Side-chain changes in a minibinder against an Enterococcaceae barstar domain-containing protein

The target is a barstar (barnase inhibitor) domain-containing protein from Enterococcaceae, possibly a single domain of it.

Target sequence: MKNQLFRIAKSEKEVIKNDMYNRGYFVVEIDSVILKNYKILMKTMAGKFKFPHVVTNFNSLNDYMTDLDWLDNKVGYTIFINKFHEISCVSYDESIRIAESSFCGMMRWLYYWEEEITKVTGYWDEESRTFSGGLSPKRFNIYLVD

Starting binder, the first baseline: SPSKVSTLDTEDVKKLEEAYILALKISAGDKSDEVINKLKEVISSISEEEVKDFLSVVFPDIDF

Structure prediction before any mutation:
Amino acid sequence: MKNQLFRIAKSEKEVIKNDMYNRGYFVVEIDSVILKNYKILMKTMAGKFKFPHVVTNFNSLNDYMTDLDWLDNKVGYTIFINKFHEISCVSYDESIRIAESSFCGMMRWLYYWEEEITKVTGYWDEESRTFSGGLSPKRFNIYLVD
Amino acid sequence: SPSKVSTLDTEDVKKLEEAYILALKISAGDKSDEVINKLKEVISSISEEEVKDFLSVVFPDIDF
């Protein structure tokens, strides 16, 4: 199983999004501009992913985004980031740390759900010298929409 | 049809993340030899041109 970052044209989005929805994926859409606004990002992600609690920092955001168990989705997760061409950092000043945290966090979610989740959620038993309890990988894909 | 689909797997996404962090530091004014040289190293390891295309959209003033 491979999680992927896609880049697609706007004209392709609705067909792809409907296909993901019909296959049972949990589908979320956000605008790229929210990645530059700390409060809007936290509120938007909490609402879109139905977080059980209010989120005010990136550590809490990451904790929920690496759990998602309350969604009870057996297929996987897909995020569409609209207006990707508007995410230019040319005029960044004090918002650069926000952009770093939000985009890098999303990149980590792709490989967390593919390759880290089993080891992070499992345990090593020293007496039996066995590894057990790890959760299975899940599909987590991101579509950058121009 | 002129539409394009580009796809990065997790190996390429890790390289993208590393280069993105370094490019953010440069954009924030950290132009030390350490940051610039590390970015050059990461970019030289990228075989997938789509990674450079993504970075160029986000950081149009950096030559990758």

All structures and binding effects reported here come from computation, not experiment.

In the presence of binder changes leucine 16 to isoleucine and valine 57 to leucine, predicted binding appears greatly diminished. In the baseline, Leu16 packs against target Met107, and Val57 against target Phe84 and His85. Both replacements are hydrophobic but differently shaped. The variant has no reliable pose, so a poor fit cannot be traced to either site.

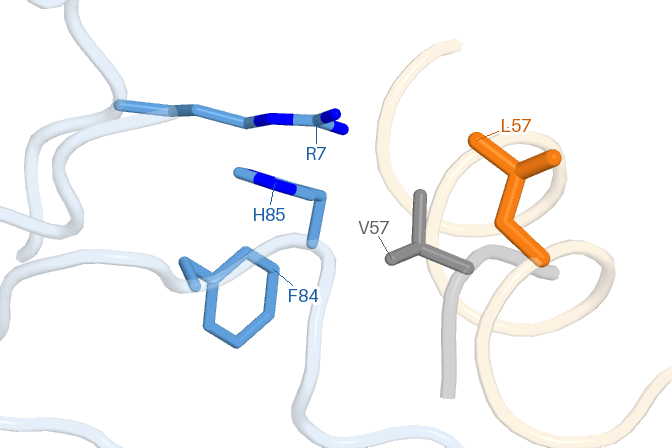
Valine 57 to leucine, overlaid on the baseline pose near target Arg7, Phe84 and His85, with the old side chain gray, the new one orange and target residues blue. Throughout, dashed lines are the polar contacts of just the one model drawn; the text follows the consensus of the predictions, so the two can differ.

Swapped into the baseline, lysine 4 to arginine and phenylalanine 59 to tyrosine impair predicted binding. Binder Lys4 only grazes target Arg7, Ile8 and Glu12, while Phe59 rests on target Cys89. The changes keep the charge and the ring, respectively, yet the pose becomes uncertain and offers no explanation.

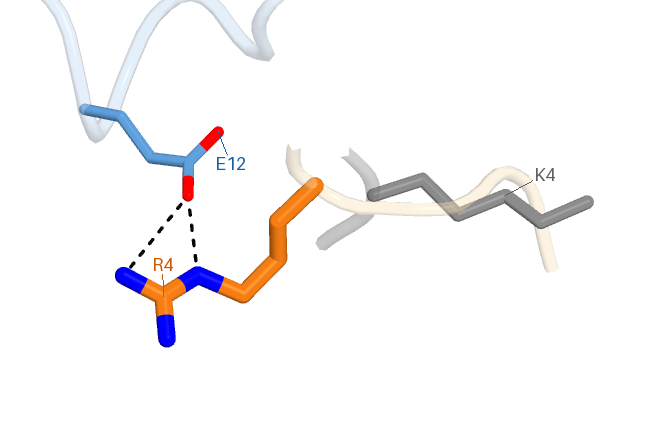
Lysine 4 to arginine, with target Glu12.

For threonine 7 to alanine, the prediction in a word is better. This position in the binder's strand packs against target Gln4 and Phe6 before and after, suggesting that a methyl group suffices. In the first helix, binder Tyr20 gains target Ile87 and Ala28 gains target Tyr92, while Leu24 loses target Glu100. Ala7 is carried forward.

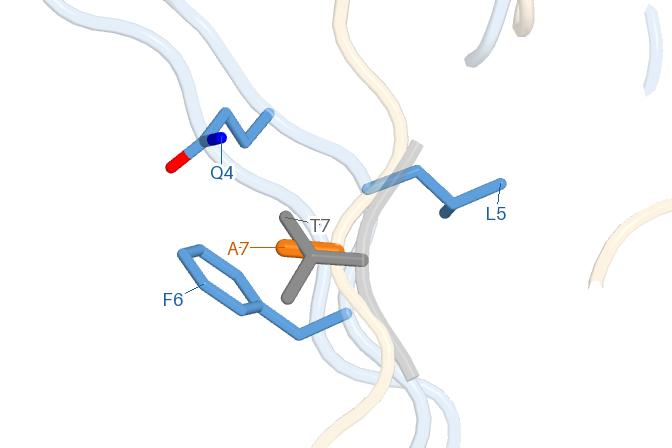
Threonine 7 to alanine, with target Gln4, Leu5 and Phe6.

With valine 5 to tryptophan and aspartate 9 to lysine, predicted affinity falls. Binder Trp5 keeps the valine's contact with target Ile8 and adds Arg7 and Asp146, so a wider footprint does not ensure a gain. Position 9 barely reaches the target in either form, although lysine may be unwelcome so near target Lys2.

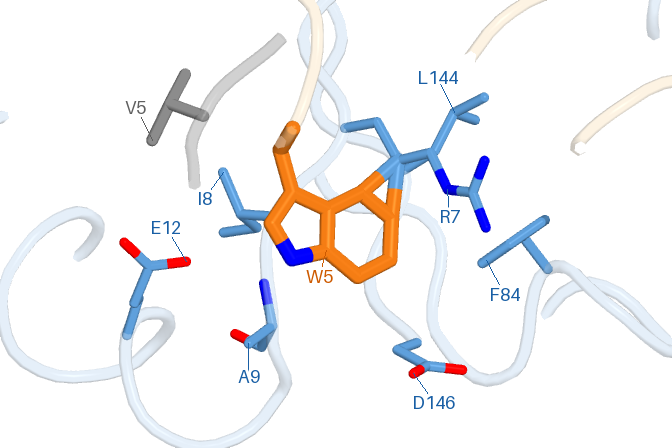
Valine 5 to tryptophan, with target residues including Arg7, Ile8 and Asp146.

Given serine 3 to lysine and alanine 28 to tryptophan, the binder's hold is expected to loosen. Like the serine, binder Lys3 only brushes target Glu12. Trp28 retains target Tyr92 and adds Arg97, but binder Tyr20, Ile21 and Leu24 lose target Ile87, Cys104 and Ala99, respectively. The large ring may displace the helix.

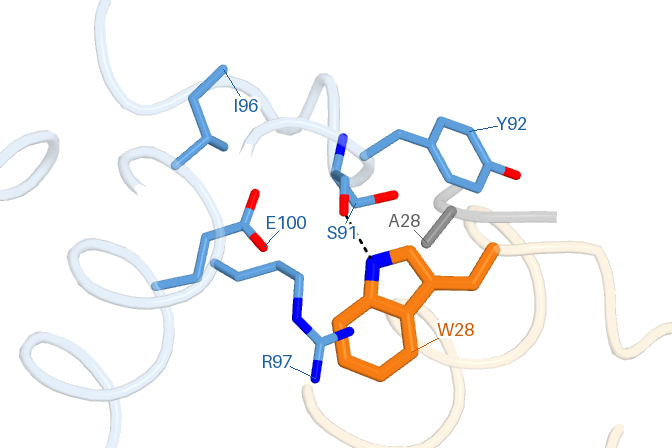
Alanine 28 to tryptophan, with target residues including Tyr92, Ile96 and Arg97.

In terms of predicted binding, threonine 10 to valine and valine 57 to proline make the binder superior to the baseline. Binder Val10 gives up the threonine's hydrogen bonds to target Glu114 and Glu115 but packs against both and against Tyr111. Position 57 shifts from target His85 to Phe84. Binder Asp53 gains a backbone hydrogen bond to target Arg7, and Phe54 trades target Phe84 and Phe103 for Leu5. The third helix appears to reseat, though neither change is isolated. Both enter the baseline.

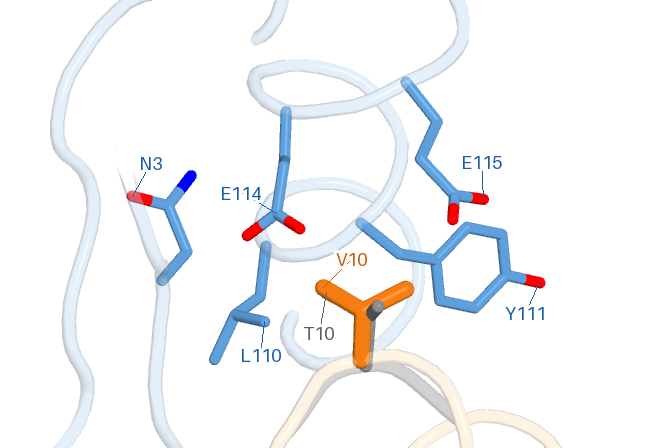
Threonine 10 to valine, with target residues including Tyr111, Glu114 and Glu115.

In the presence of serine 1 to leucine and valine 10 to leucine, modelled binding appears diminished. Binder Leu1 loses the serine's faint contact with target Ala9 and Asp146. Leu10 adds target Leu110, but farther along the helix Leu24 and Ala28 lose target Ala99 and Ile96. Extra length at one end may disturb the other.

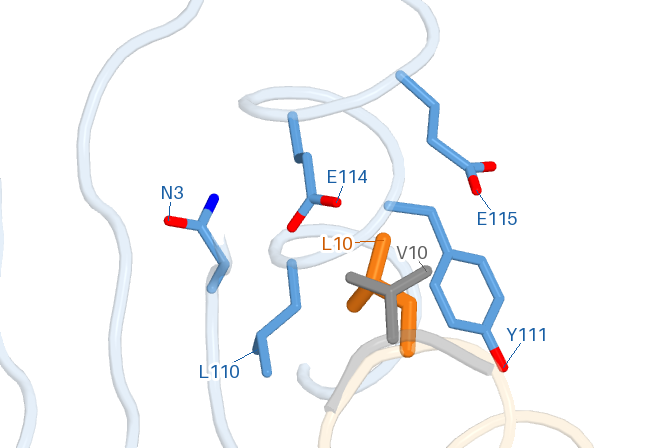
Valine 10 to leucine, with target residues including Leu110, Tyr111, Glu114 and Glu115.

Introduced into the baseline, valine 5 to leucine and phenylalanine 59 to tryptophan impair computed binding. Binder Val5 packs against target Phe6 and Ile8, whereas Leu5 finds no stable partner. Position 59 has none with either ring. The lost packing is a plausible cause, as is weaker contact of the first helix with target Ala99, Met107 and Tyr111.

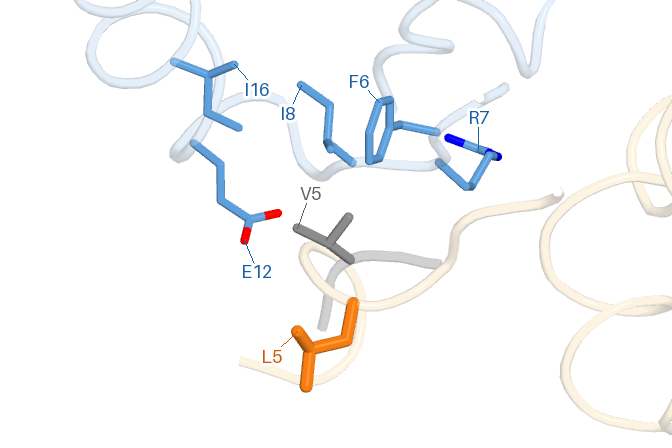
Valine 5 to leucine, with target residues including Phe6 and Ile8.

For valine 5 to isoleucine, the predicted effect is best summed up as neutral. Binder Ile5 keeps target Ile8 and exchanges Phe6 for Glu12. Isoleucine shares valine's branching next to the backbone, which may suit this site better than leucine's shape. The baseline retains valine.

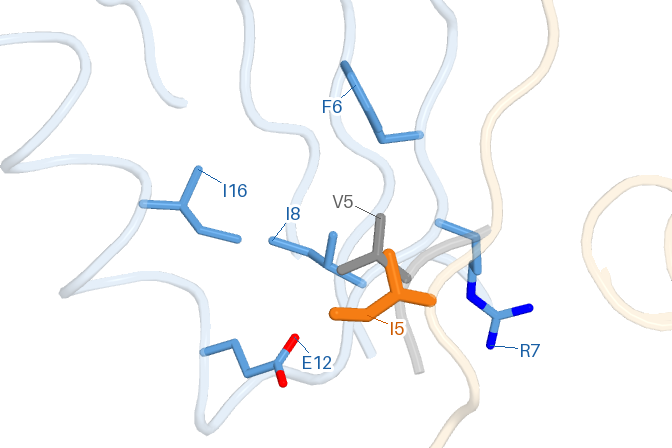
Valine 5 to isoleucine, with target residues including Phe6, Ile8 and Glu12.

With proline 2 to isoleucine and proline 57 to glutamine, computed affinity falls. Binder position 2 loses its packing against target Arg7. Gln57 leaves target Phe84 for His85 and hydrogen-bonds to Arg7, while binder Asp53 loses its own bond to that arginine. Binder Phe54 returns from target Leu5 and Phe6 to Phe84 and Phe103, suggesting that Pro57 supports the reseated arrangement.

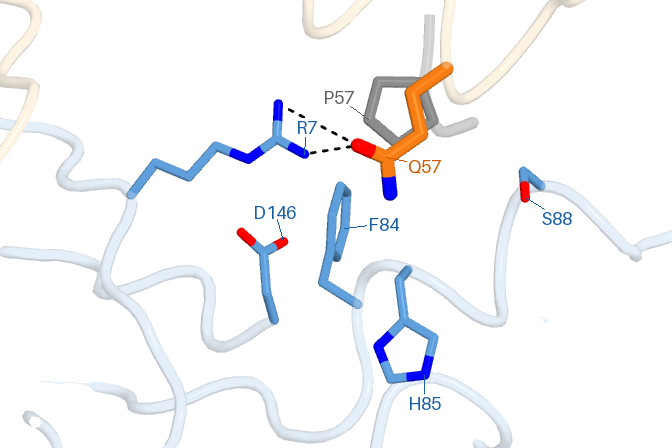
Proline 57 to glutamine, with target residues including Arg7, Phe84 and His85.

When isoleucine 21 to valine and phenylalanine 54 to methionine are present, the binder's hold is predicted to loosen. Binder Ile21 packs against target Glu100 and Cys104, whereas the shorter valine only skims Cys104 and Arg108. Phe54 spans target Leu5, Phe6, Arg7 and Leu144, of which methionine keeps only Leu144. Either loss of packing could be responsible.

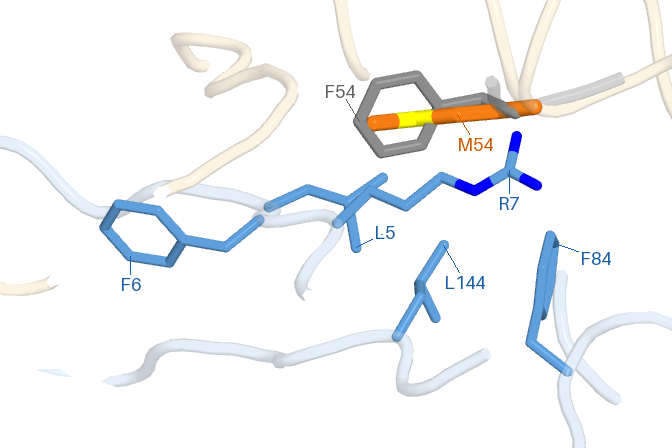
Phenylalanine 54 to methionine, with target residues including Leu5, Phe6, Arg7 and Leu144.

Serine 6 to threonine and leucine 24 to alanine are expected to make the binder superior to the baseline. Binder Thr6 preserves the backbone hydrogen bond to target Arg7, and threonine generally favors strands. Ala24 keeps target Glu100 but loses Ala99, and binder Pro60 gains target Ser88. A steadier strand or a less crowded helix could explain the gain. Both changes are kept.

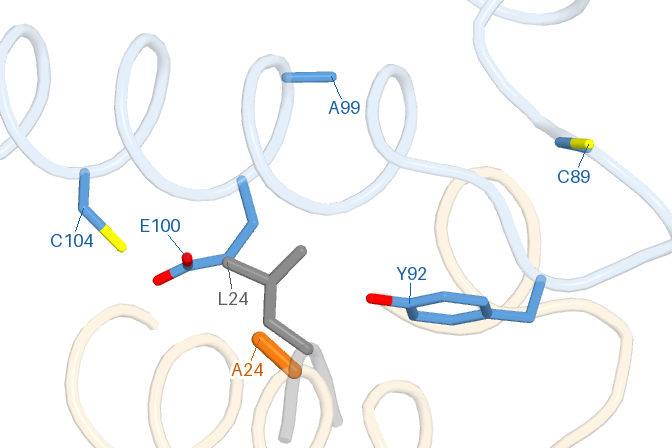
Leucine 24 to alanine, with target residues including Ala99 and Glu100.

In the presence of proline 2 to isoleucine alone, predicted binding appears diminished. Binder Pro2 lies against target Arg7, Ile8 and Asp146, while isoleucine makes no lasting contact. Binder Asp53 also loses its packing against Arg7. The rigid proline ring probably holds the binder's tail in place.

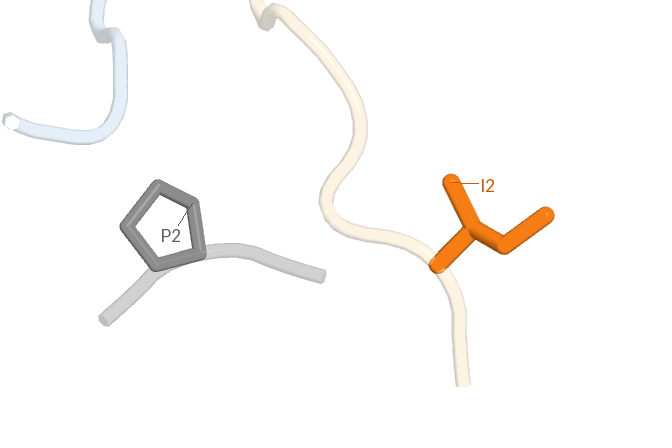
Proline 2 to isoleucine, with the old binder overlaid on the new pose and no target residue close enough to draw.

Applied together to the baseline, proline 2 to isoleucine and tyrosine 20 to aspartate severely impair predicted binding. No reliable pose remains. Since Ile2 alone costs less, Asp20 probably deepens the loss. Binder Tyr20 covers target Glu100, Phe103, Cys104 and Met107, and aspartate would put a negative charge on a largely nonpolar patch beside a glutamate.

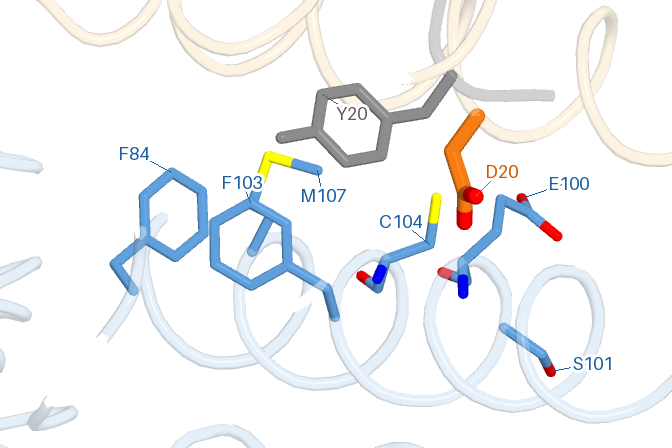
Tyrosine 20 to aspartate, overlaid on the baseline pose with target residues including Glu100, Phe103, Cys104 and Met107.

For valine 5 to isoleucine with tyrosine 20 to valine, the one-word prediction is better. Binder Ile5 again contacts target Ile8 and Glu12. Val20 keeps target Glu100, Phe103 and Cys104 while losing Met107, and binder Val58 now reaches Phe103. Because Ile5 is neutral on an earlier baseline, Val20 is the likelier contributor, perhaps by making room while staying nonpolar. Both changes are carried forward.

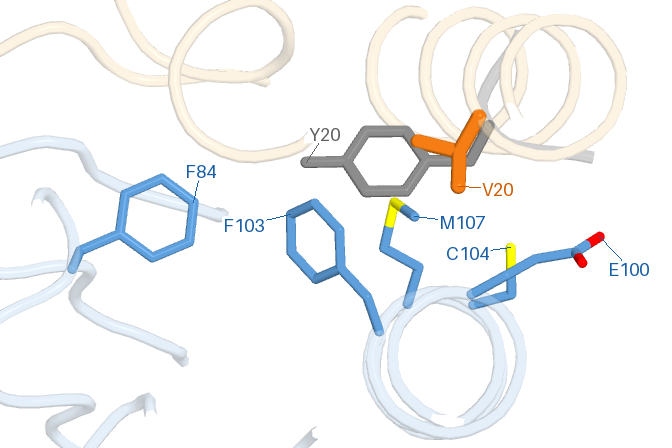
Tyrosine 20 to valine, with target Phe84, Glu100, Phe103, Cys104 and Met107.

With phenylalanine 54 to tyrosine and proline 57 to leucine, predicted affinity falls sharply. Binder Tyr54 keeps target Arg7 but loses Leu5, Phe6 and Leu144, possibly because its hydroxyl suits this nonpolar site poorly. Leu57 still touches target Phe84 but lacks the backbone hydrogen bond from Pro57 to target Ser88. Binder Ser1 and Pro2 lose contacts as well. The baseline stands.

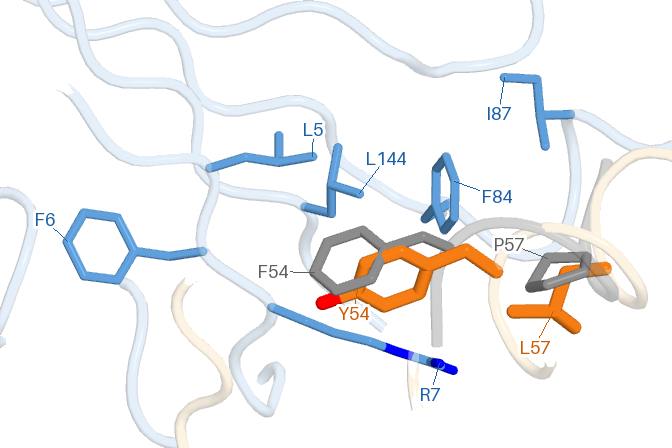
Phenylalanine 54 to tyrosine and proline 57 to leucine, with target Leu5, Phe6, Arg7, Phe84, Ile87 and Leu144.

The best design carries Ile5, Thr6, Ala7, Val10, Val20, Ala24 and Pro57. Its modelled interface is confident, and it is predicted to bind far better than the starting binder.

Final sequence: SPSKITALDVEDVKKLEEAVILAAKISAGDKSDEVINKLKEVISSISEEEVKDFLSPVFPDIDF

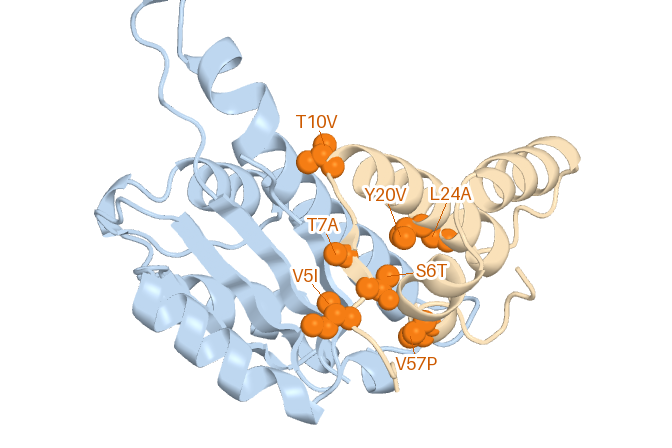
The final complex, with the target pale blue, the binder pale orange and side chains that differ from the start as orange spheres.

The predictions favor a binder whose strand pairs through the backbone at positions 6 and 8 with target Arg7 and Leu5, with a small alanine at 7. Ahead of it, they favor proline at 2 and valine or isoleucine at 5, both against target Ile8.

Along the first helix, they favor compact nonpolar residues: Val10 against target Tyr111, Val20 against Phe103 and Cys104, and Ala24 against Glu100. Binder Val13 and Leu16 cover target Met107, while binder Lys14 and Glu17 form salt bridges with target Glu115 and Arg108. Of these four, only Leu16 is varied. In the third helix, the favored set is Phe54 against target Leu5, Phe6 and Leu144, with Pro57 and Val58 packing on target Phe84 and bonding through the backbone to Ser88 and Cys89.

The predictions argue against replacing binder Pro2 with isoleucine or placing a negative charge at 20. Less certainly, since these changes occur only in pairs, they disfavor leucine or tryptophan at 5, leucine at 10, tryptophan at 28, methionine or tyrosine at 54, and leucine or glutamine at 57.